The target was an excisionase family DNA binding protein from Pseudonocardiaceae.

Target sequence: MSLEVLNNSIRDDRVEPEDEPCRTDLPRPIVLTVKEACQVLRISRWTLYDLIRARAIETITIGRSRRIPVSSVSKYIERRLAEDLQ

Starting nanobody: EVQLVESGGGLVQPGGSLRLSCAASGRTDSIWLMAWFRQAPGQEREFVAGIIWTGDITLYADSVRGRFTNSRDNSKNTLYLQMNSLRAEDTAVYYCAAFLSFGKGKKRLPFTQMYWGQGTLVTVSS

Folding the sequences together gives this model.
Amino acid sequence: MSLEVLNNSIRDDRVEPEDEPCRTDLPRPIVLTVKEACQVLRISRWTLYDLIRARAIETITIGRSRRIPVSSVSKYIERRLAEDLQ
Amino acid sequence: EVQLVESGGGLVQPGGSLRLSCAASGRTDSIWLMAWFRQAPGQEREFVAGIIWTGDITLYADSVRGRFTNSRDNSKNTLYLQMNSLRAEDTAVYYCAAFLSFGKGKKRLPFTQMYWGQGTLVTVSS
Repeated sequence: MSLEVLNNSIRDDRVEPEDEPCRTDLPRPIVLTVKEACQVLRISRWTLYDLIRARAIETITIGRSRRIPVSSVSKYIERRLAEDLQ
Repeated sequence: EVQLVESGGGLVQPGGSLRLSCAASGRTDSIWLMAWFRQAPGQEREFVAGIIWTGDITLYADSVRGRFTNSRDNSKNTLYLQMNSLRAEDTAVYYCAAFLSFGKGKKRLPFTQMYWGQGTLVTVSS
């Protein structure tokens, strides 16, 4: 599964600041901060890092910051839906 | 309780387009995720597209990426699926699903409260 709607949403030539809502009318990013990923998945940071260690969610590093691609979130949600429906 | 009503299915030729709608009513303030699934005869129901209601994150199955667009109308609690460049393998009954958020624990992802629509048939055939 893949993310499609956020086409061309990353426009950043430097590391994004934590919790920065007012970056000059930028397009929506295709990566999430740890805080944003927790909010989207409705889980704790502890649970998110557990999933990262288990390789259930892939992440990348931009500068000194961990970021969670939206594609990784979608793949995780997809897997969970398929497992719970069965 | 949430009610979901799909519409927009029909017969279309390969390469054609359809737009599906899913209107949600009832206790919609707790919806966390709305999604489209589809089921072809003899197959398991599969995820097609979804949108996380609390953010702008949309999700797509690889088989529909670039062809289908998911969107929502917050004022009407309506989910749309624009399907373009349709192929014979897209033939299926398409279901709308809503997943409610409940519980405020540290370790929950609540998939046990979900509601399904009745389905709408999409047939792609010459």

All structures and binding outcomes here were predicted by computation, and none was measured.

The first trial made the changes T54L, K104G and L109I, numbered sequentially along the nanobody, and was predicted to improve binding greatly. The starting design had no reliable placement on the target, but this one did. Leu54 in CDR2 rested against the target's Gln39, while in CDR3, Gly104 and Ile109 both brushed the target's Arg80. Removing a lysine near that arginine may have eased charge repulsion, though no single change could be credited. This design became the running best.

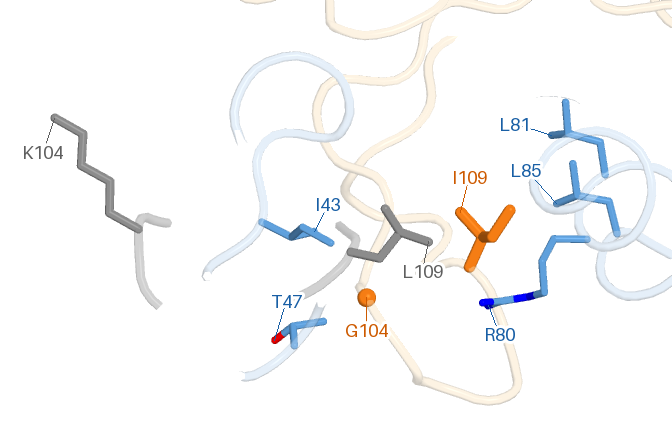
L109I and K104G, with the old binder laid onto the new pose, old side chains in gray, new ones in orange, and target residues including Thr47 and Arg80 in blue. Here and below, any dashes link polar atoms that lie close in one sampled model; the text counts only contacts that most of the models share.

Trial 2 tried I31L and L33F in CDR1, which were predicted to impair binding severely. Binder residue 31 kept its backbone hydrogen bond to the target's Arg42, and the larger Phe33 reached target Ile77 as well as Leu81. Despite new CDR3 contacts, the binder's Tyr60 and Arg65 lost their hydrogen bond and salt bridge to target Glu78, perhaps because the ring nudged the framework away.

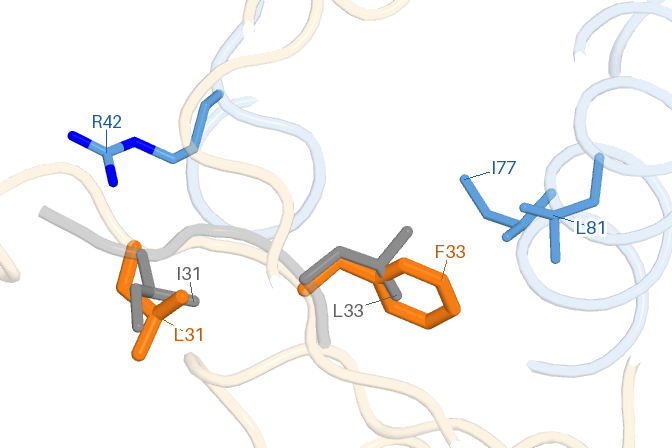
L33F and I31L beside the target's Arg42, Ile77 and Leu81.

In trial 3, I57L and M114L were predicted to impair binding sharply. The binder's Ile57 had packed against target Val40, Val70 and Ser74, whereas leucine, which branches farther from the backbone, met Val70 and Val73. Binder Leu114 only grazed the target's Leu85, where methionine had sat snugly. Both changes were hydrophobic swaps, so shape probably mattered.

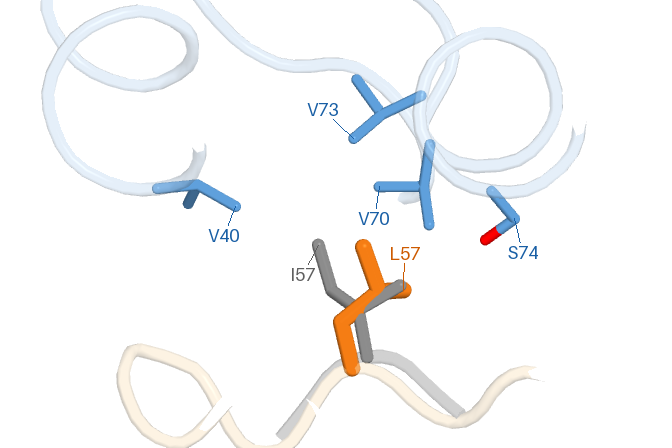
I57L among the target's Val40, Val70, Val73 and Ser74.

Trial 4 paired W32D with K107L and was predicted to impair binding. The binder's Trp32 had hydrogen-bonded to the backbone of target Val40 and lain against Leu41, Arg42 and Ile77. Aspartate retained only Arg42, adding a salt bridge to it, while binder Ser30 lost its backbone bond to that arginine. The new Leu107 made only glancing contacts. The charge pair may not have repaid the lost packing.

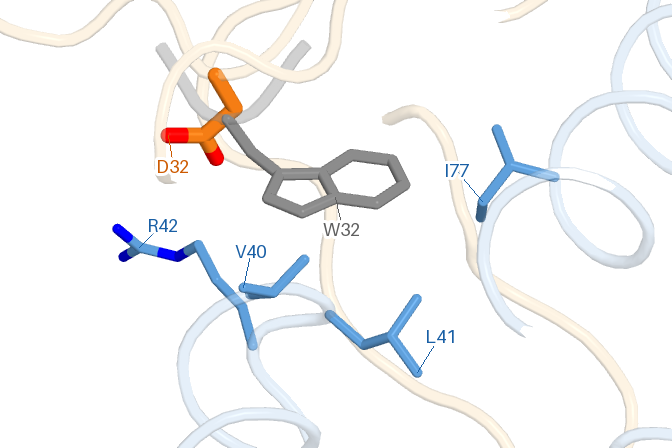
W32D next to the target's Val40, Leu41, Arg42 and Ile77.

L54G and G105N, in trial 5, were predicted to impair binding as well. Without a side chain, binder residue 54 gave up the target's Gln39 and merely skimmed Val40. Binder Asn105 kept only a light touch on target Thr47, and the binder's Met114 came off target Leu85. Lost packing was a plausible cause.

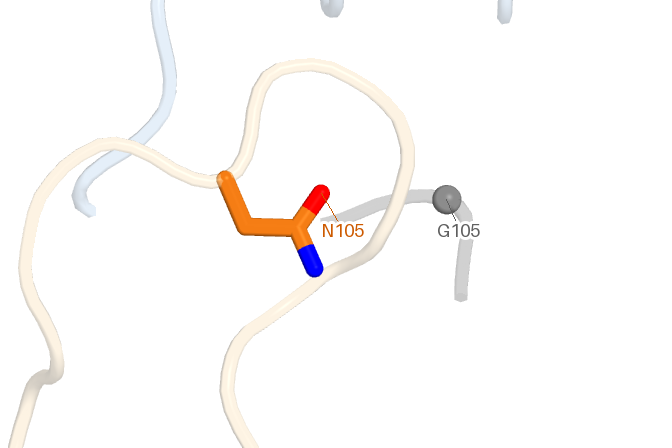
G105N, with the old binder laid onto the new pose and no target residue near enough to draw.

Trial 6 combined W32D with F99L, and the prediction was a large impairment of binding. Asp32 again traded tryptophan's broad contact for a salt bridge to the target's Arg42. The binder's Phe99 had covered target Leu81 and Leu85, but the smaller leucine found no lasting partner. The pose shifted, possibly because two aromatic supports had gone at once.

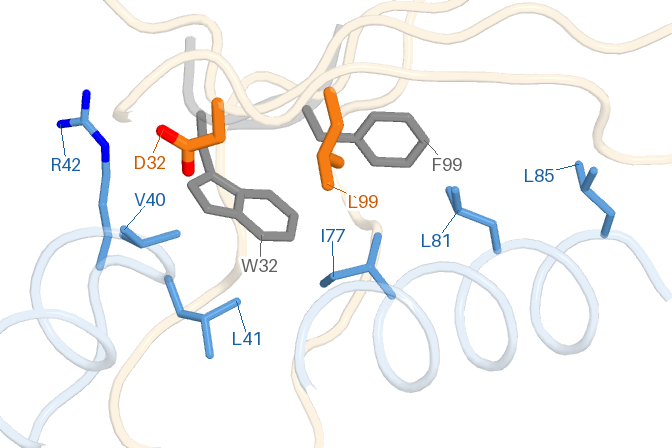
W32D and F99L with target residues including Arg42, Leu81 and Leu85.

With L54Q and L59R, trial 7 was predicted to impair binding heavily. The binder could no longer be placed with confidence. Its Leu54 had leaned on target Gln39, and its Leu59 had lain along a target helix at Ser74, Ile77 and Glu78. A long, charged arginine may have fitted that surface poorly, even with a glutamate nearby.

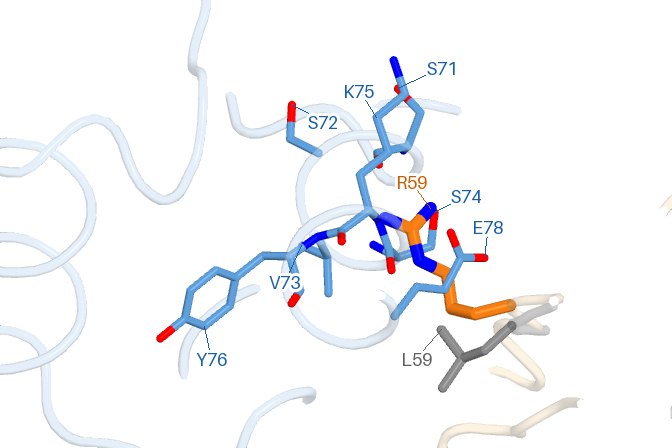
L59R, with the variant laid onto the earlier pose, near target residues including Ser74, Lys75 and Glu78.

Trial 8 introduced K106W and I109W, which left predicted binding about the same. The binder's Lys106 had lacked a steady partner, whereas Trp106 lay against target Asp50 and Leu51. Binder Trp109 turned a faint contact with target Arg80 into packing and a backbone hydrogen bond. The contacts did not explain why these gains brought no benefit, and neither change was kept.

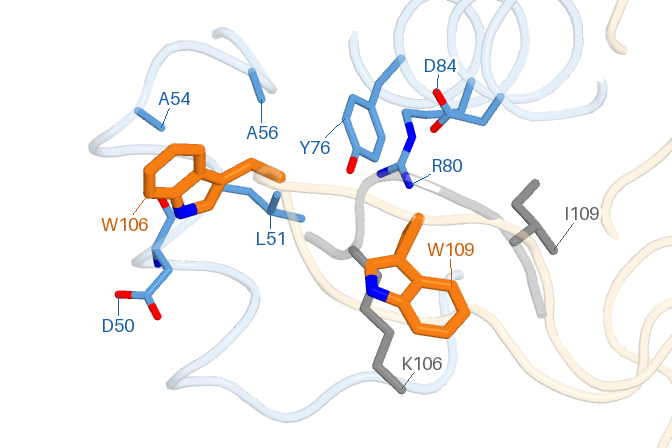
K106W and I109W, with the old binder laid onto the new pose, near the target's Asp50, Leu51 and Arg80.

D29A, I31D and L59Y came together in trial 9 and were predicted to impair binding greatly. Binder residue 29 lost a slight contact with target Arg42, while residue 31 kept its backbone bond there. Tyr59 reached the target's Leu81 in place of Ser74, and the binder's Trp32, Leu33 and Phe99 each lost some packing. The bulkier ring may have unsettled the fit.

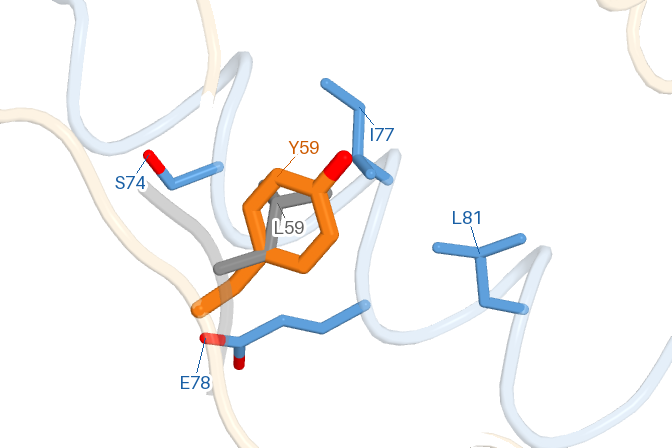
L59Y against the target's Ser74, Ile77, Glu78 and Leu81.

Trial 10, W32D with F102R, was predicted to impair binding severely. No dependable pose remained. The binder's Phe102 had rested on target Tyr76, Ile77 and Arg80, so arginine there may have faced a like charge just as the packing of binder Trp32 was removed.

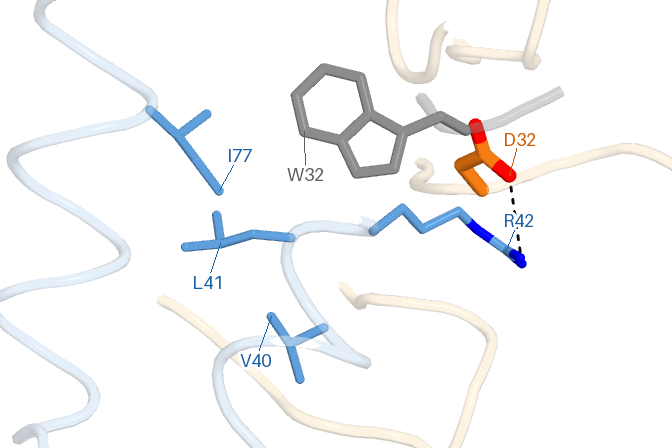
W32D shown with the target's Val40, Leu41, Arg42 and Ile77.

For L33R, F102S and K107R in trial 11, the predicted impairment was again large. The binder had no trustworthy placement. Its Leu33 had contacted target Leu81, an unwelcoming neighbor for a charge, and serine removed the ring at binder position 102. Binder Lys107 had only brushed target Arg80. The three effects could not be separated.

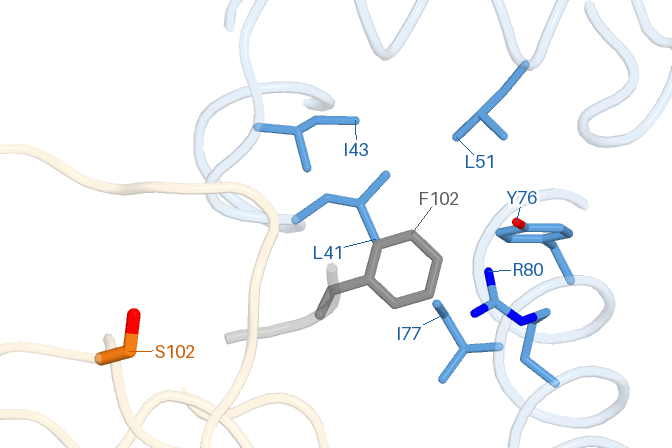
F102S, with the variant laid onto the earlier pose, near target residues including Tyr76, Ile77 and Arg80.

Trial 12 tested L54R and L59I, a pair predicted to impair binding strongly. Arg54 left the target's Gln39 and hovered by Val40 and the like-charged Arg42. Binder Ile59 kept leucine's partners, yet the neighboring Tyr60 lost its backbone bond to target Glu78, and binder Phe99 lost target Leu85. Either the charge or the altered branching could have been responsible.

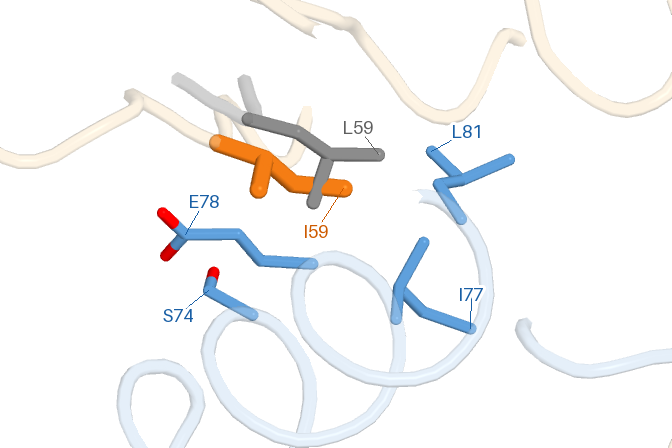
L59I beside the target's Ser74, Ile77, Glu78 and Leu81.

In trial 13, W32D, W53H and K106R were predicted to leave binding essentially unchanged. Asp32 made its usual salt bridge with target Arg42, binder residue 53 had no stable contact before or after, and Arg106 gained packing on target Ala54. Losing the binder's Trp32 was thus tolerable in this company, perhaps through compensation. The design from trial 1 remained the running best.

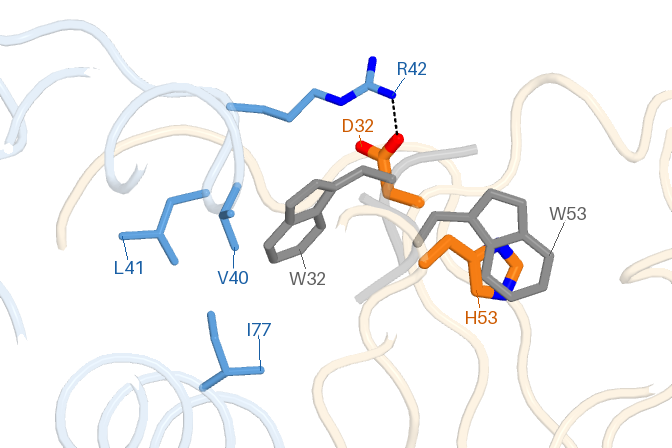
W32D and W53H with the target's Val40, Leu41, Arg42 and Ile77.

Trial 14 brought L33I and P110R, which were predicted to improve binding. Binder residue 33 exchanged packing on target Leu81 for a light touch on Ile77, and binder residue 110 had no consistent contact in either form. The binder's Arg108 even came close to the like charge of target Arg80. These contacts did not account for the gain. Both changes were carried into the new running best.

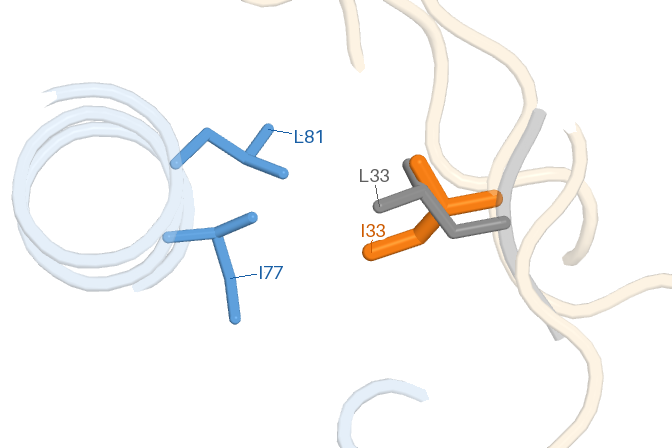
L33I near the target's Ile77 and Leu81.

On that background, W32D and L54I in trial 15 were predicted to impair binding. Asp32 paired with the target's Arg42, but the binder's Ser30 and Ile31 both lost their backbone bonds to it. Binder Leu54 had by now spanned target Gln39 and Val40, and isoleucine held only Val40. Together, the changes seemed to loosen this edge of the interface.

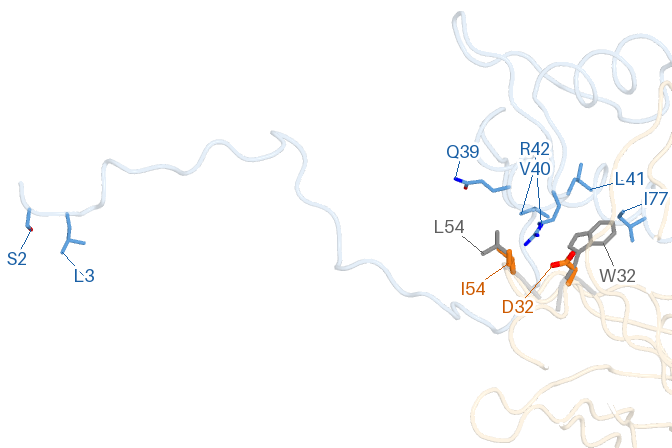
W32D and L54I with target residues including Gln39, Val40 and Arg42.

Trial 16 made I33T and F111Y and was also predicted to impair binding. Thr33 lost the faint contact with target Ile77. The binder's Phe111 had covered target Arg80, Leu81 and Leu85, and tyrosine let go of Leu85. Each change added a hydroxyl near a largely nonpolar surface, which may have been unfavorable.

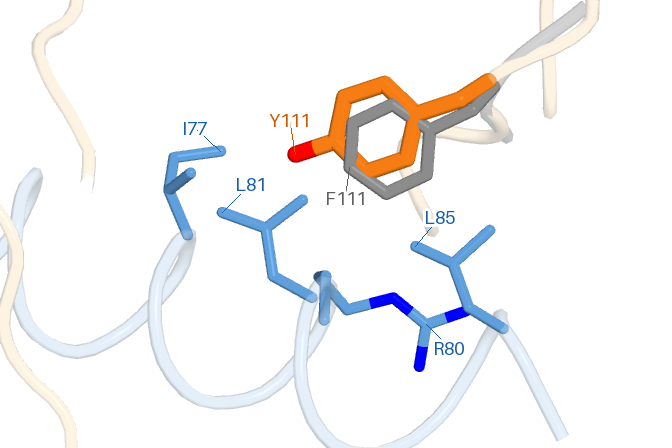
F111Y with the target's Ile77, Arg80, Leu81 and Leu85.

F102Y, G105E and R108W, in trial 17, made little difference to predicted binding. The binder's Phe102 now lay on target Arg42 and Ile43, and tyrosine kept only Ile43. The new Glu105 found no steady partner. Trp108 still packed against target Arg80, shedding both the repulsion there and a salt bridge to Asp84, which binder Arg110 took over. Gains and losses may have cancelled, and the running best stood.

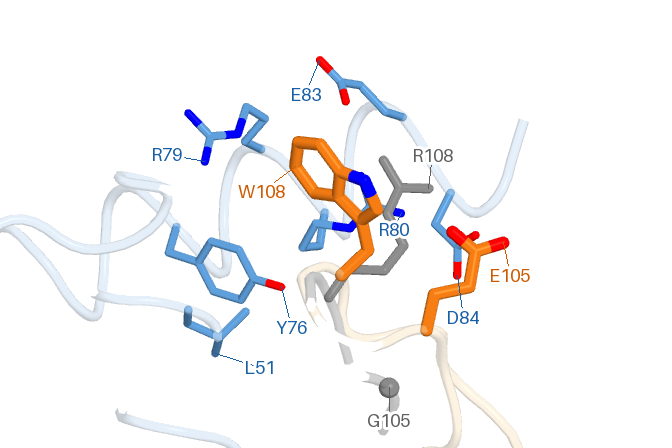
R108W and G105E near target residues including Arg80 and Asp84.

Trial 18 combined S30G and F102G and was predicted to improve binding. Gly30 preserved the backbone hydrogen bond to target Arg42, which needed no side chain. Gly102 only grazed that arginine and gave up the target's Ile43, while binder Trp32 lost target Ile77. Reduced packing did not explain the result, though glycine may have let the loops settle more comfortably. Both changes were kept.

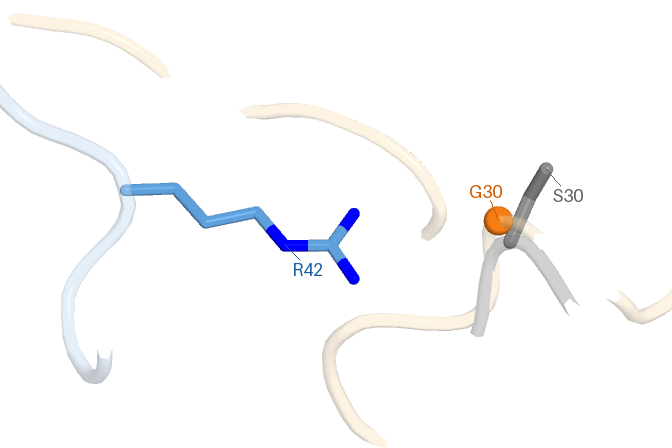
S30G beside the target's Arg42.

That design was the overall best, carrying S30G, L33I, T54L, F102G, K104G, L109I and P110R. It had a confidently modelled interface and was predicted to bind far better than the start.

Final nanobody: EVQLVESGGGLVQPGGSLRLSCAASGRTDGIWIMAWFRQAPGQEREFVAGIIWLGDITLYADSVRGRFTNSRDNSKNTLYLQMNSLRAEDTAVYYCAAFLSGGGGKKRIRFTQMYWGQGTLVTVSS

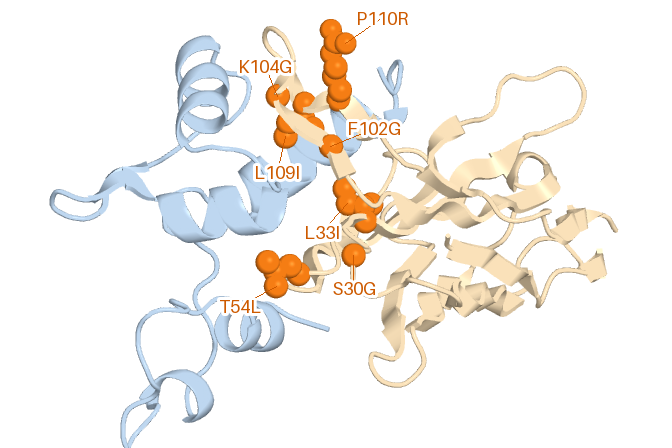
The whole final complex, with the target pale blue, the binder pale orange, and side chains that differ from the start as orange spheres.

The predictions favored a binder that covered the target's helical surface with well-fitted hydrophobic side chains. Binder Ile52, Leu54, Ile57 and Leu59 supplied aliphatic packing around target Val40, Val70, Ser74 and Ile77. The binder's aromatic Phe37, Phe47, Phe99, Phe111 and Trp116 gathered around target Leu81 and Leu85, and its Ile109 nestled against target Leu41, Ile43, Leu51 and Tyr76.

The favored polar contacts came largely through backbone hydrogen bonds, from binder residues 30, 31 and 100 to target Arg42, from residue 109 to target Tyr76 and Arg80, and from residue 60 to target Glu78, which also formed a salt bridge with binder Arg65. Elsewhere in the binder, the predictions leaned toward tryptophan at 32, isoleucine at 33, arginine at 110, and glycine at 30, 102 and 104.

Because changes always came in groups, each preference remained an inference. With that caution, the predictions argued against charge or extra bulk at binder positions 33, 54 and 59, against even conservative swaps at 54, 57, 59, 99 and 111, and usually against trading Trp32 for a salt bridge.